The target is a bis(5'-nucleosyl)-tetraphosphatase (symmetrical) from Chloroflexota.

Target sequence: MELPTLLIKHLNGLPEGLAAHVKRVQIIARDLAKVHGVDPDIAELTAAAHDVARHINPKRLLEEAEKLGLKINSVERYNPILLHGAVGSAWLEADGSIENREVLEGVRWHTTSHPDLSQVGQVVMLADKLDPVKAKKFPFQEDVRNAAFKDLKDGTLVFLEGVFKQQQDRKETFHPAAVDTRNSIILATYC

Starting minibinder sequence: MTEKLDELMQQIWAASFTDPARAREGVDRLLAEIERGEGASPAEVRREARRRKRTLKSLYDDMGFEFSDEVNEILREAIRALEEFLAR

In silico complex, binder last:
């Protein structure tokens, strides 16, 4: 697929390792989208855009978020790398690289998910976690893959429970949007 | 001291993706600044060392699978050096 010219400029600025990650996620997102009847072109565009701010160190991410007027919660202030989706989305919107709201929200929430995330965003959030190079980071990745290719919400639930267990074991914070997403899935299951 | 360490952390973070020599340089300077402790009390130096070790561990744990073996070794060495400093 052809990507917007301004987005290509962002991608050309990424370090090689991160650019390679983005390419792998584009492929996974397209494949996952097709399985679920989600527009594969929009899923791939969102995947291409998802990490434009990922190489920015935490101090700079916090400064950028403040300059952009983004709301920053205490978990994000403690761990500003969690802002790379929001900062990336705001950059892409501000310079006109991406106008599609669904794409921008998918970029914004790809790290933590969000209760209101569209199916496109859910595809990209999962595709990002299914990058094979992340298998050591996520020992439960195979369970996520199996669930995600059957049902996006179940894939998300399996992922969130796995990562919450890791965070719990390490005495780390949970991001509020991730907690809200898990609750949303649980509530919908019992309706 | 805090400002200089912040600059060096930014250098290490960016260089870890593509430039092992620059990452090595940043680590060496960061460790030297902590050893000197210029303008800081021993307690302040130890707090900064803990903070910088935590940031380097986060970089290594979260992104290390995307880095070259050389960069990952540089990060492991830096983390170990800070552990040794803090054990004194």
């Amino acid at each position: 697929m052809e990507l917007p010219t301004l987005l290509i400029k962002h991608l050309n600025g990424l370090p090689e390792g991160l650019a390679a990650h983005v390419k792998r996620v584009q492929i996974i997102a397209r494949d996952l989208a097709k399985v679920h009847g989600v527009d594969p072109d929009i899923a791939e565009l969102t995947a291409a855009a998802h990490d434009v701010a990922r190489h920015i160190n935490p101090k700079r991410l916090l400064e950028e978020a403040e300059k952009l007027g983004l709301k920053i919660n205490s978990v994000e202030r403690y761990n500003p790398i969690l802002l790379h989706g929001a900062v990336g989305s705001a950059w892409l919107e501000a310079d006109g690289s991406i106008e599609n709201r669904e794409v921008l929200e998918g970029v914004r929430w790809h790290t933590t998910s969000h209760p209101d995330l569209s199916q496109v965003g859910q595809v990209v959030m999962l595709a990002d976690k299914l990058d094979p190079v992340k298998a050591k980071k996520f020992p439960f990745q195979e369970d996520v893959r199996n669930a995600a290719f059957k049902d996006l919400k179940d894939g998300t639930l399996v992922f969130l429970e796995g990562v919450f267990k890791q965070q719990q074991d390490r005495k780390e914070t949970f991001h509020p949007a991730a907690v809200d997403t898990r609750n949303s899935i649980i509530l919908a299951t019992y309706c | 001291m805090t400002e200089k360490l912040d600059e060096l952390m930014q250098q290490i973070w960016a260089a870890s993706f593509t430039d092992p020599a620059r990452a090595r340089e940043g680590v060496d300077r960061l460790l030297a600044e902590i050893e000197r402790g210029e303008g800081a009390s021993p307690a302040e130096v130890r707090r900064e060392a803990r903070r910088r070790k935590r940031t380097l561990k986060s970089l290594y744990d979260d992104m290390g699978f995307e880095f070259s073996d050389e960069v990952n070794e540089i990060l492991r060495e830096a983390i170990r050096a800070l552990e040794e400093f803090l054990a004194r």

All structures and outcomes described here are computed predictions, and none has been tested by experiment.

## Trial 1: T18->Y

T18, in the binder's first helix, rests against P15 in a target loop. The binder bearing T18->Y is predicted to engage the target less tightly than the starting design does. The variant cannot be placed reliably, so the tyrosine's contacts are unknown. Its ring may be too bulky for this spot.

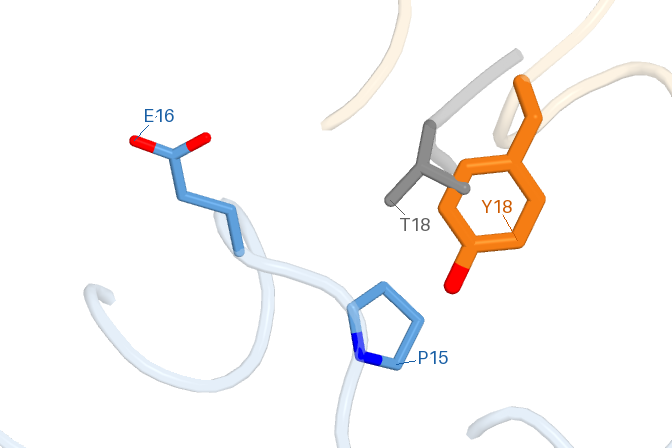
T18->Y with target P15 and E16; close-ups show the old side chain in gray, the new one in orange and target residues in blue. These views use one predicted model apiece and draw its polar contacts as dashes; only those that persist from model to model count as bonds in the text.

## Trial 2: T18->V

The same threonine beside target P15 becomes valine, trading a hydroxyl for a methyl group. With T18->V, binding is expected to stay about level with the starting design, which is retained. V18 makes no lasting contact with the target, suggesting that touching P15 from this position contributes little.

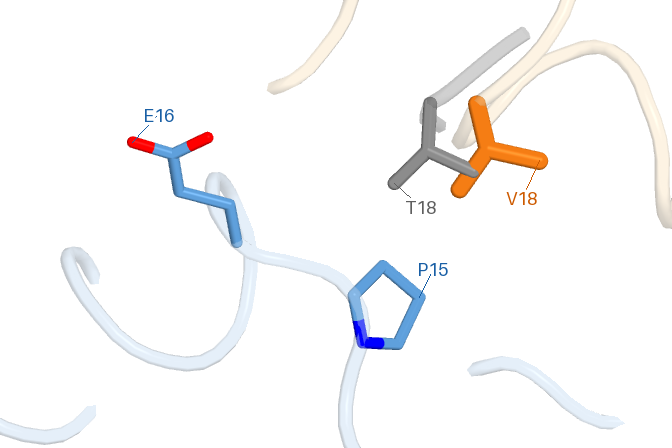
T18->V, shown with target P15 and E16.

## Trial 3: D6->W

D6, early in the binder's first helix, lies against target K59. If D6->W is made, binding is likely to be poorer than that of the starting design. No dependable binding geometry emerges. A small, negative side chain plausibly suits the positive lysine better than a large, neutral ring.

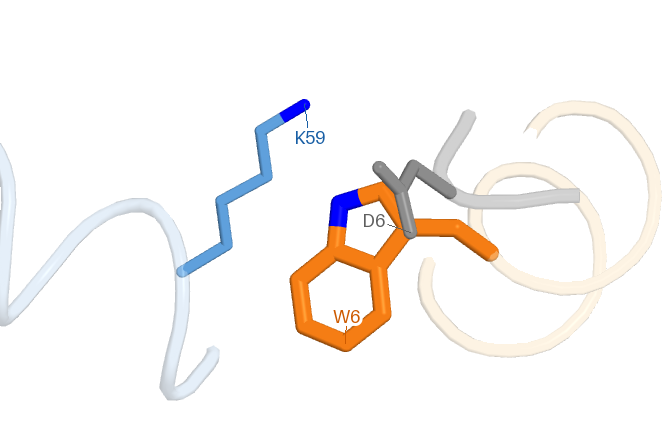
D6->W, shown with target K59.

## Trial 4: F17->V

F17, also in the binder's first helix, sets its ring against target loop residues P15 and H55. The binder bearing F17->V is predicted to engage the target far less tightly than the starting design does. Its placement becomes uncertain. Valine is hydrophobic too, but probably lacks the reach and flat face needed to cover the proline and histidine rings.

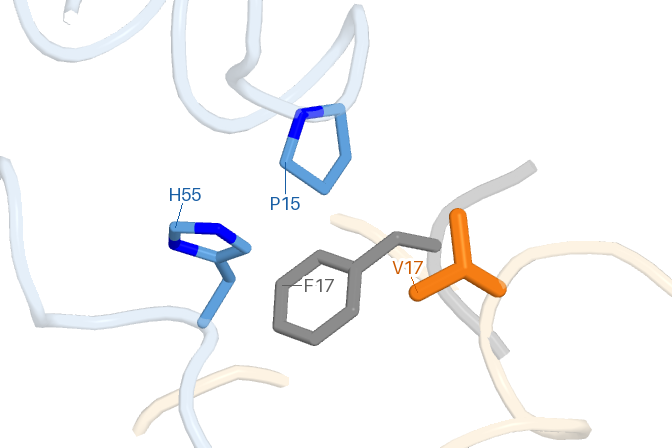
F17->V, shown with target P15 and H55.

## Trial 5: R54->G

The binder's R54, in its third helix, only grazes target Y78. Once R54->G is introduced, binding is expected to fall sharply relative to the starting design. The modelled complex is unreliable, and so faint a contact does not explain so large a loss. Glycine's flexibility may destabilize the helix.

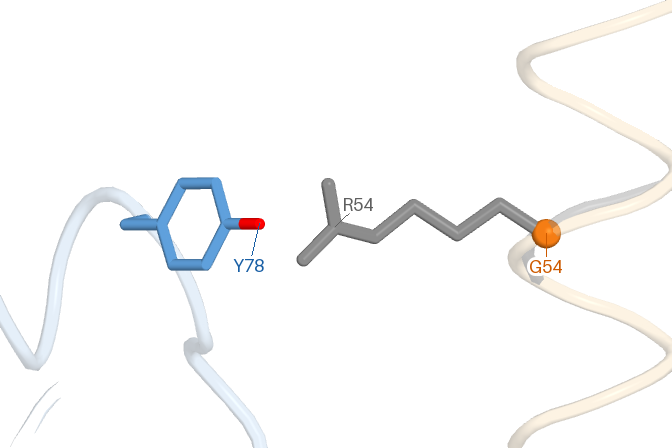
R54->G with target Y78, the variant superimposed on the earlier design's pose.

## Trial 6: W13->L

W13, in the binder's first helix, spreads across target I56, N57, P58 and I81. If W13->L is made, predicted binding is much poorer than for the starting design. The leucine's contacts cannot be assigned with confidence. It is probably too small to replace the broad indole surface, and the starting design remains the best design so far.

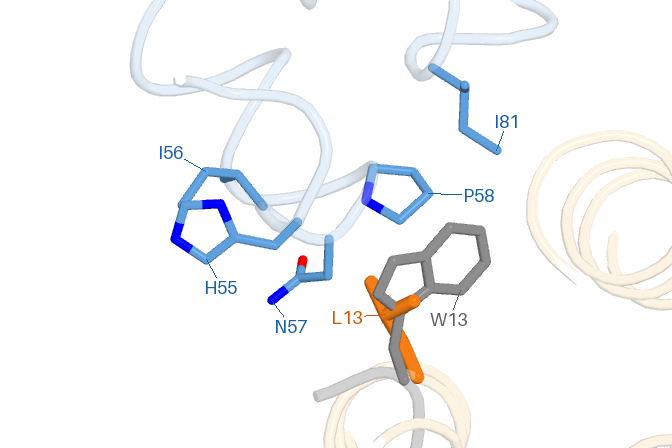
W13->L, shown with target H55, I56, N57, P58 and I81.

## Trial 7: D62->W

D62, in the binder's third helix, brushes target K137. The binder bearing D62->W is predicted to engage the target about as tightly as the starting design does.

The binder shifts position, with W62 lying against target I81, L82 and T111 and forming a backbone hydrogen bond to the target's R54. Binder S58 gains a hydrogen bond to target N79, while binder T18 leaves target P15. The new contacts may only offset the cost of moving, and the mutation is not kept.

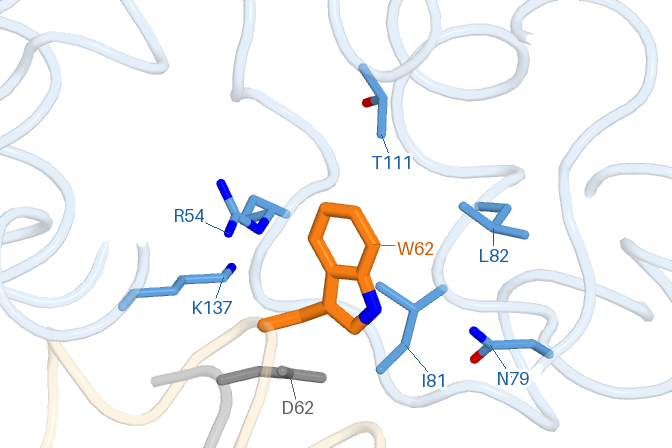
D62->W, shown with target R54, N79, I81, L82, T111 and K137.

## Trial 8: S58->V

S58, in the binder's third helix, has no consistent partner on the target. With S58->V, binding is expected to increase relative to the starting design, making this the best design so far.

V58 meets target I81, and this hydrophobic pairing probably supplies the gain. It comes despite apparent costs: binder T18 and F65 lose touch with target P15 and K137, respectively, and binder D61 approaches target E172, another negative charge.

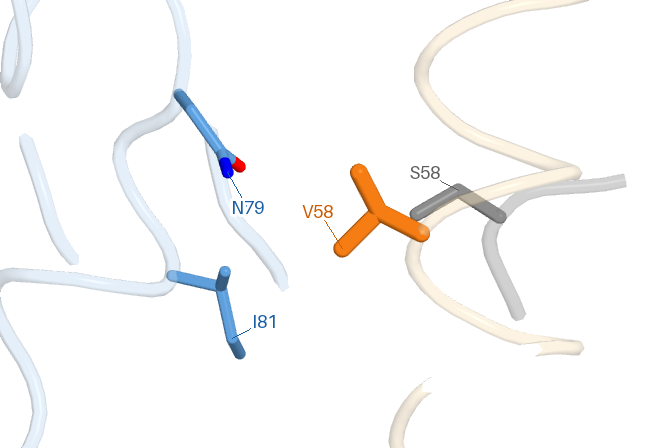
S58->V, shown with target N79 and I81.

## Trial 9: F17->I

In the design carrying V58, binder F17 still covers target P15 and H55. If F17->I is made, binding is likely to be far poorer than for the best design so far. The variant has no trustworthy placement. As with valine, a branched aliphatic side chain seems unable to stand in for the aromatic ring.

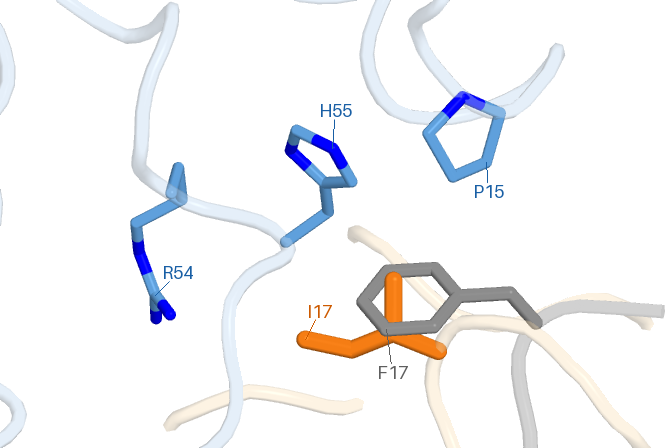
F17->I, shown with target P15, R54 and H55.

## Trial 10: F65->P

F65, in the binder's third helix, now contacts target H21, V133 and K134. The binder bearing F65->P is predicted to engage the target more tightly than the best design so far, and P65 is carried forward with V58.

P65 sits against target V133 and K137. Elsewhere, binder F17 and M63 reach target L18, and binder D62 reaches target I81. Proline often disrupts helices, but here its compact ring and restricted backbone may let neighboring residues settle closer to the target.

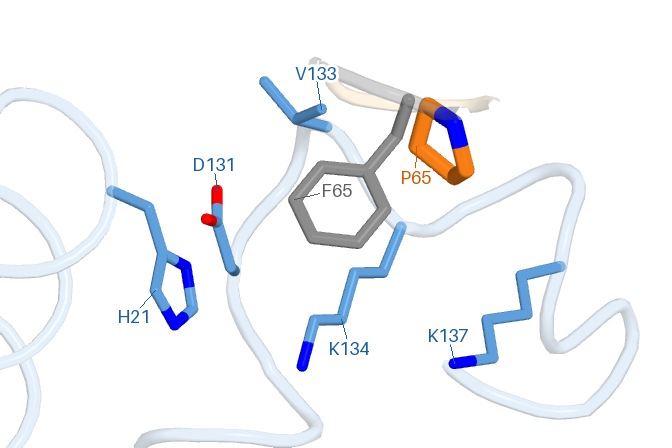
F65->P, shown with target H21, D131, V133, K134 and K137.

## Trial 11: M63->L

M63, in the binder's third helix, leans on the target's L18 and R54. With M63->L, binding is expected to stay roughly level with the best design so far, so methionine stays. The shorter leucine still touches target R54 but misses L18, which suggests that reaching L18 from here is dispensable.

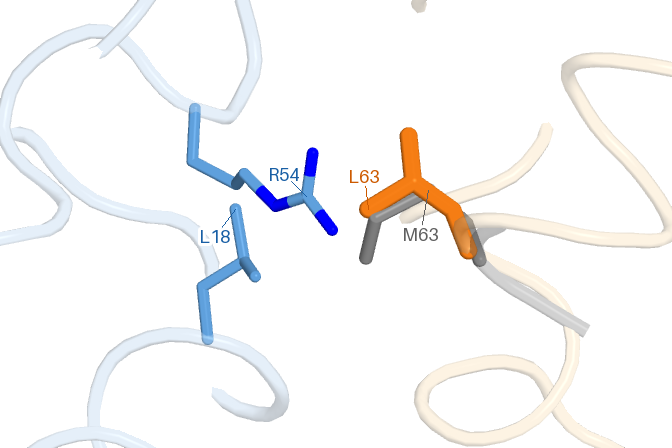
M63->L, shown with target L18 and R54.

## Trial 12: Q10->A/E66->F

Q10, in the binder's first helix, skims target N57, K59 and R60. E66, in its third helix, forms a salt bridge with target R24 but also lies near the target's negatively charged D131. If Q10->A/E66->F is made, predicted binding is better than for the best design so far, and both mutations are kept.

A10 lightly touches target N57, and F66 nestles among target L18, H21, V133 and K134, while binder W13 loses target I56. Added hydrophobic contact and relief of charge repulsion may outweigh the lost salt bridge, and alanine may steady the first helix. Because the mutations arrive together, neither can be given the credit alone.

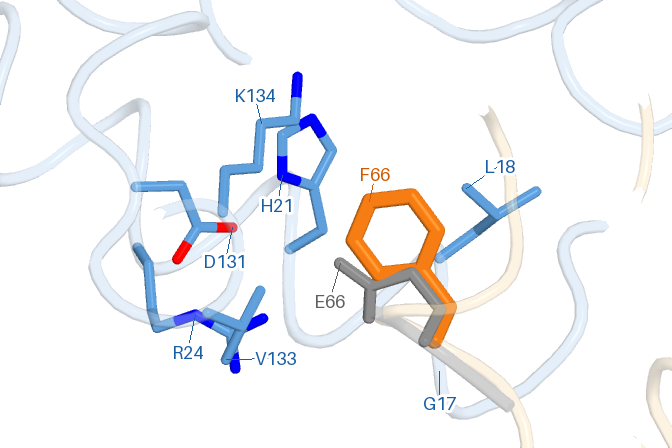
E66->F, shown with target G17, L18, H21, R24, D131, V133 and K134.

## Trial 13: F66->L

The binder's new F66 contacts target L18, H21, V133 and K134. The binder bearing F66->L is predicted to hold the target about as tightly as the best design so far, which keeps F66.

L66 retains only target L18 and H21, and binder F17 and M63 lose their contact with L18. A smaller hydrophobic side chain appears sufficient here, although this does not reveal which mutation mattered in the previous trial.

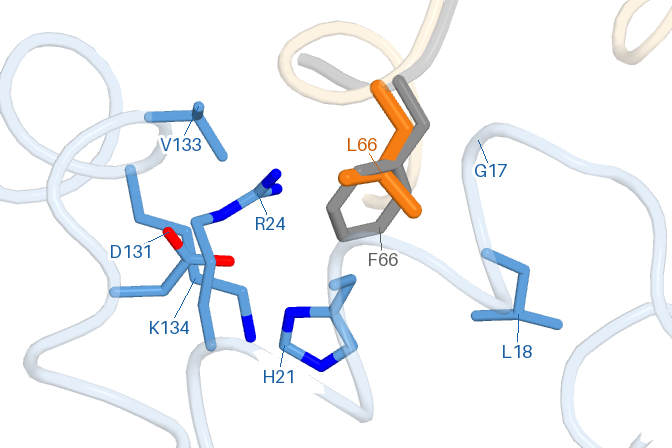
F66->L, shown with target G17, L18, H21, R24, D131, V133 and K134.

## Trial 14: D61->Y/M63->S

In the binder's third helix, D61 sits near the like-charged target E172, and M63 rests on target L18 and R54. Once D61->Y/M63->S is introduced, binding is expected to remain about level with the best design so far, and neither mutation is adopted.

Y61 makes only glancing contact with target K137 and R170, while S63 hydrogen-bonds to target R54. Binder D62 gains a backbone hydrogen bond to that arginine but loses target I81. New polar contacts and reduced repulsion may balance the lost packing, though the separate effects are unknown.

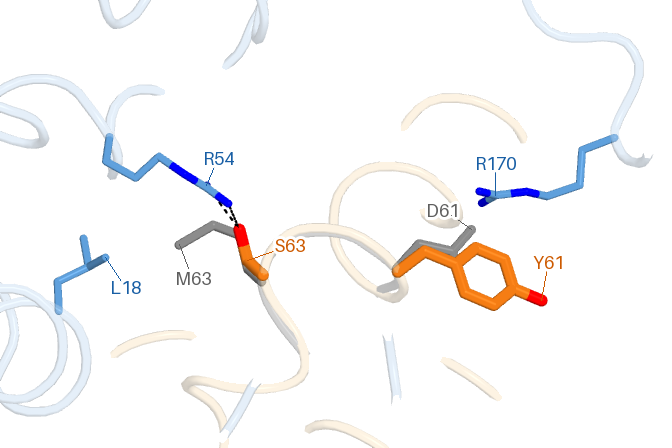
D61->Y/M63->S, shown with target L18, R54 and R170.

## Trial 15: W13->I/F17->W

Binder W13 now hydrogen-bonds to the backbone of target H55 and lies against target N57, P58 and I81. Binder F17 contacts target P15, L18 and H55. If W13->I/F17->W is made, predicted binding is far poorer than for the best design so far, and the pair is set aside.

W17 keeps the phenylalanine's partners, but I13 retains only target N57 and P58. Binder V58 gains target N79, while binder D62 and M63 lose target I81 and L18, respectively. Losing the indole at position 13 is a plausible cause, consistent with W13->L, but the extra bulk at position 17 may also contribute.

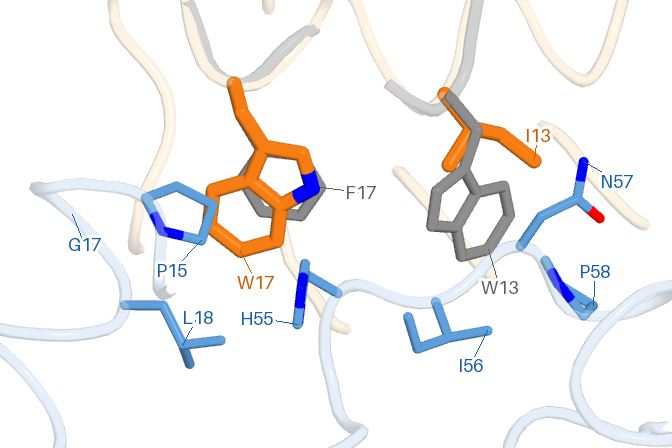
W13->I/F17->W, shown with target P15, G17, L18, H55, I56, N57 and P58.

## The final design and what the predictions favor

The best design overall comes from trial 12. It carries Q10->A/S58->V/F65->P/E66->F and is predicted to bind far better than the starting design, with a confidently modelled interface.

Final sequence: MTEKLDELMAQIWAASFTDPARAREGVDRLLAEIERGEGASPAEVRREARRRKRTLKVLYDDMGPFFSDEVNEILREAIRALEEFLAR

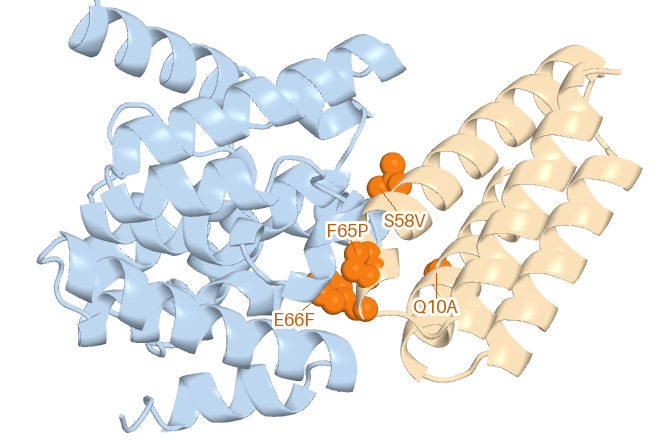
The final complex, with the target in pale blue, the binder in pale orange and side chains that differ from the start as orange spheres.

On the binder's first helix, the predictions favor aromatic anchors. Tryptophan at 13 covers target N57, P58 and I81 and hydrogen-bonds to the H55 backbone, while phenylalanine at 17 covers target P15, L18 and H55.

On the third helix, they favor valine at 58 against target I81 and proline at 65 against target V133. Phenylalanine or leucine suits position 66, facing target L18 and H21, at least alongside alanine at 10. Positions 61 to 63 tolerate the changes tried without a predicted gain. The retained D62 forms salt bridges with target R54 and K137 in the final model.

The predictions argue against aliphatic replacements for either aromatic anchor, bulky rings at binder positions 6 and 18, and glycine in place of the binder's R54, which rests on target Y78.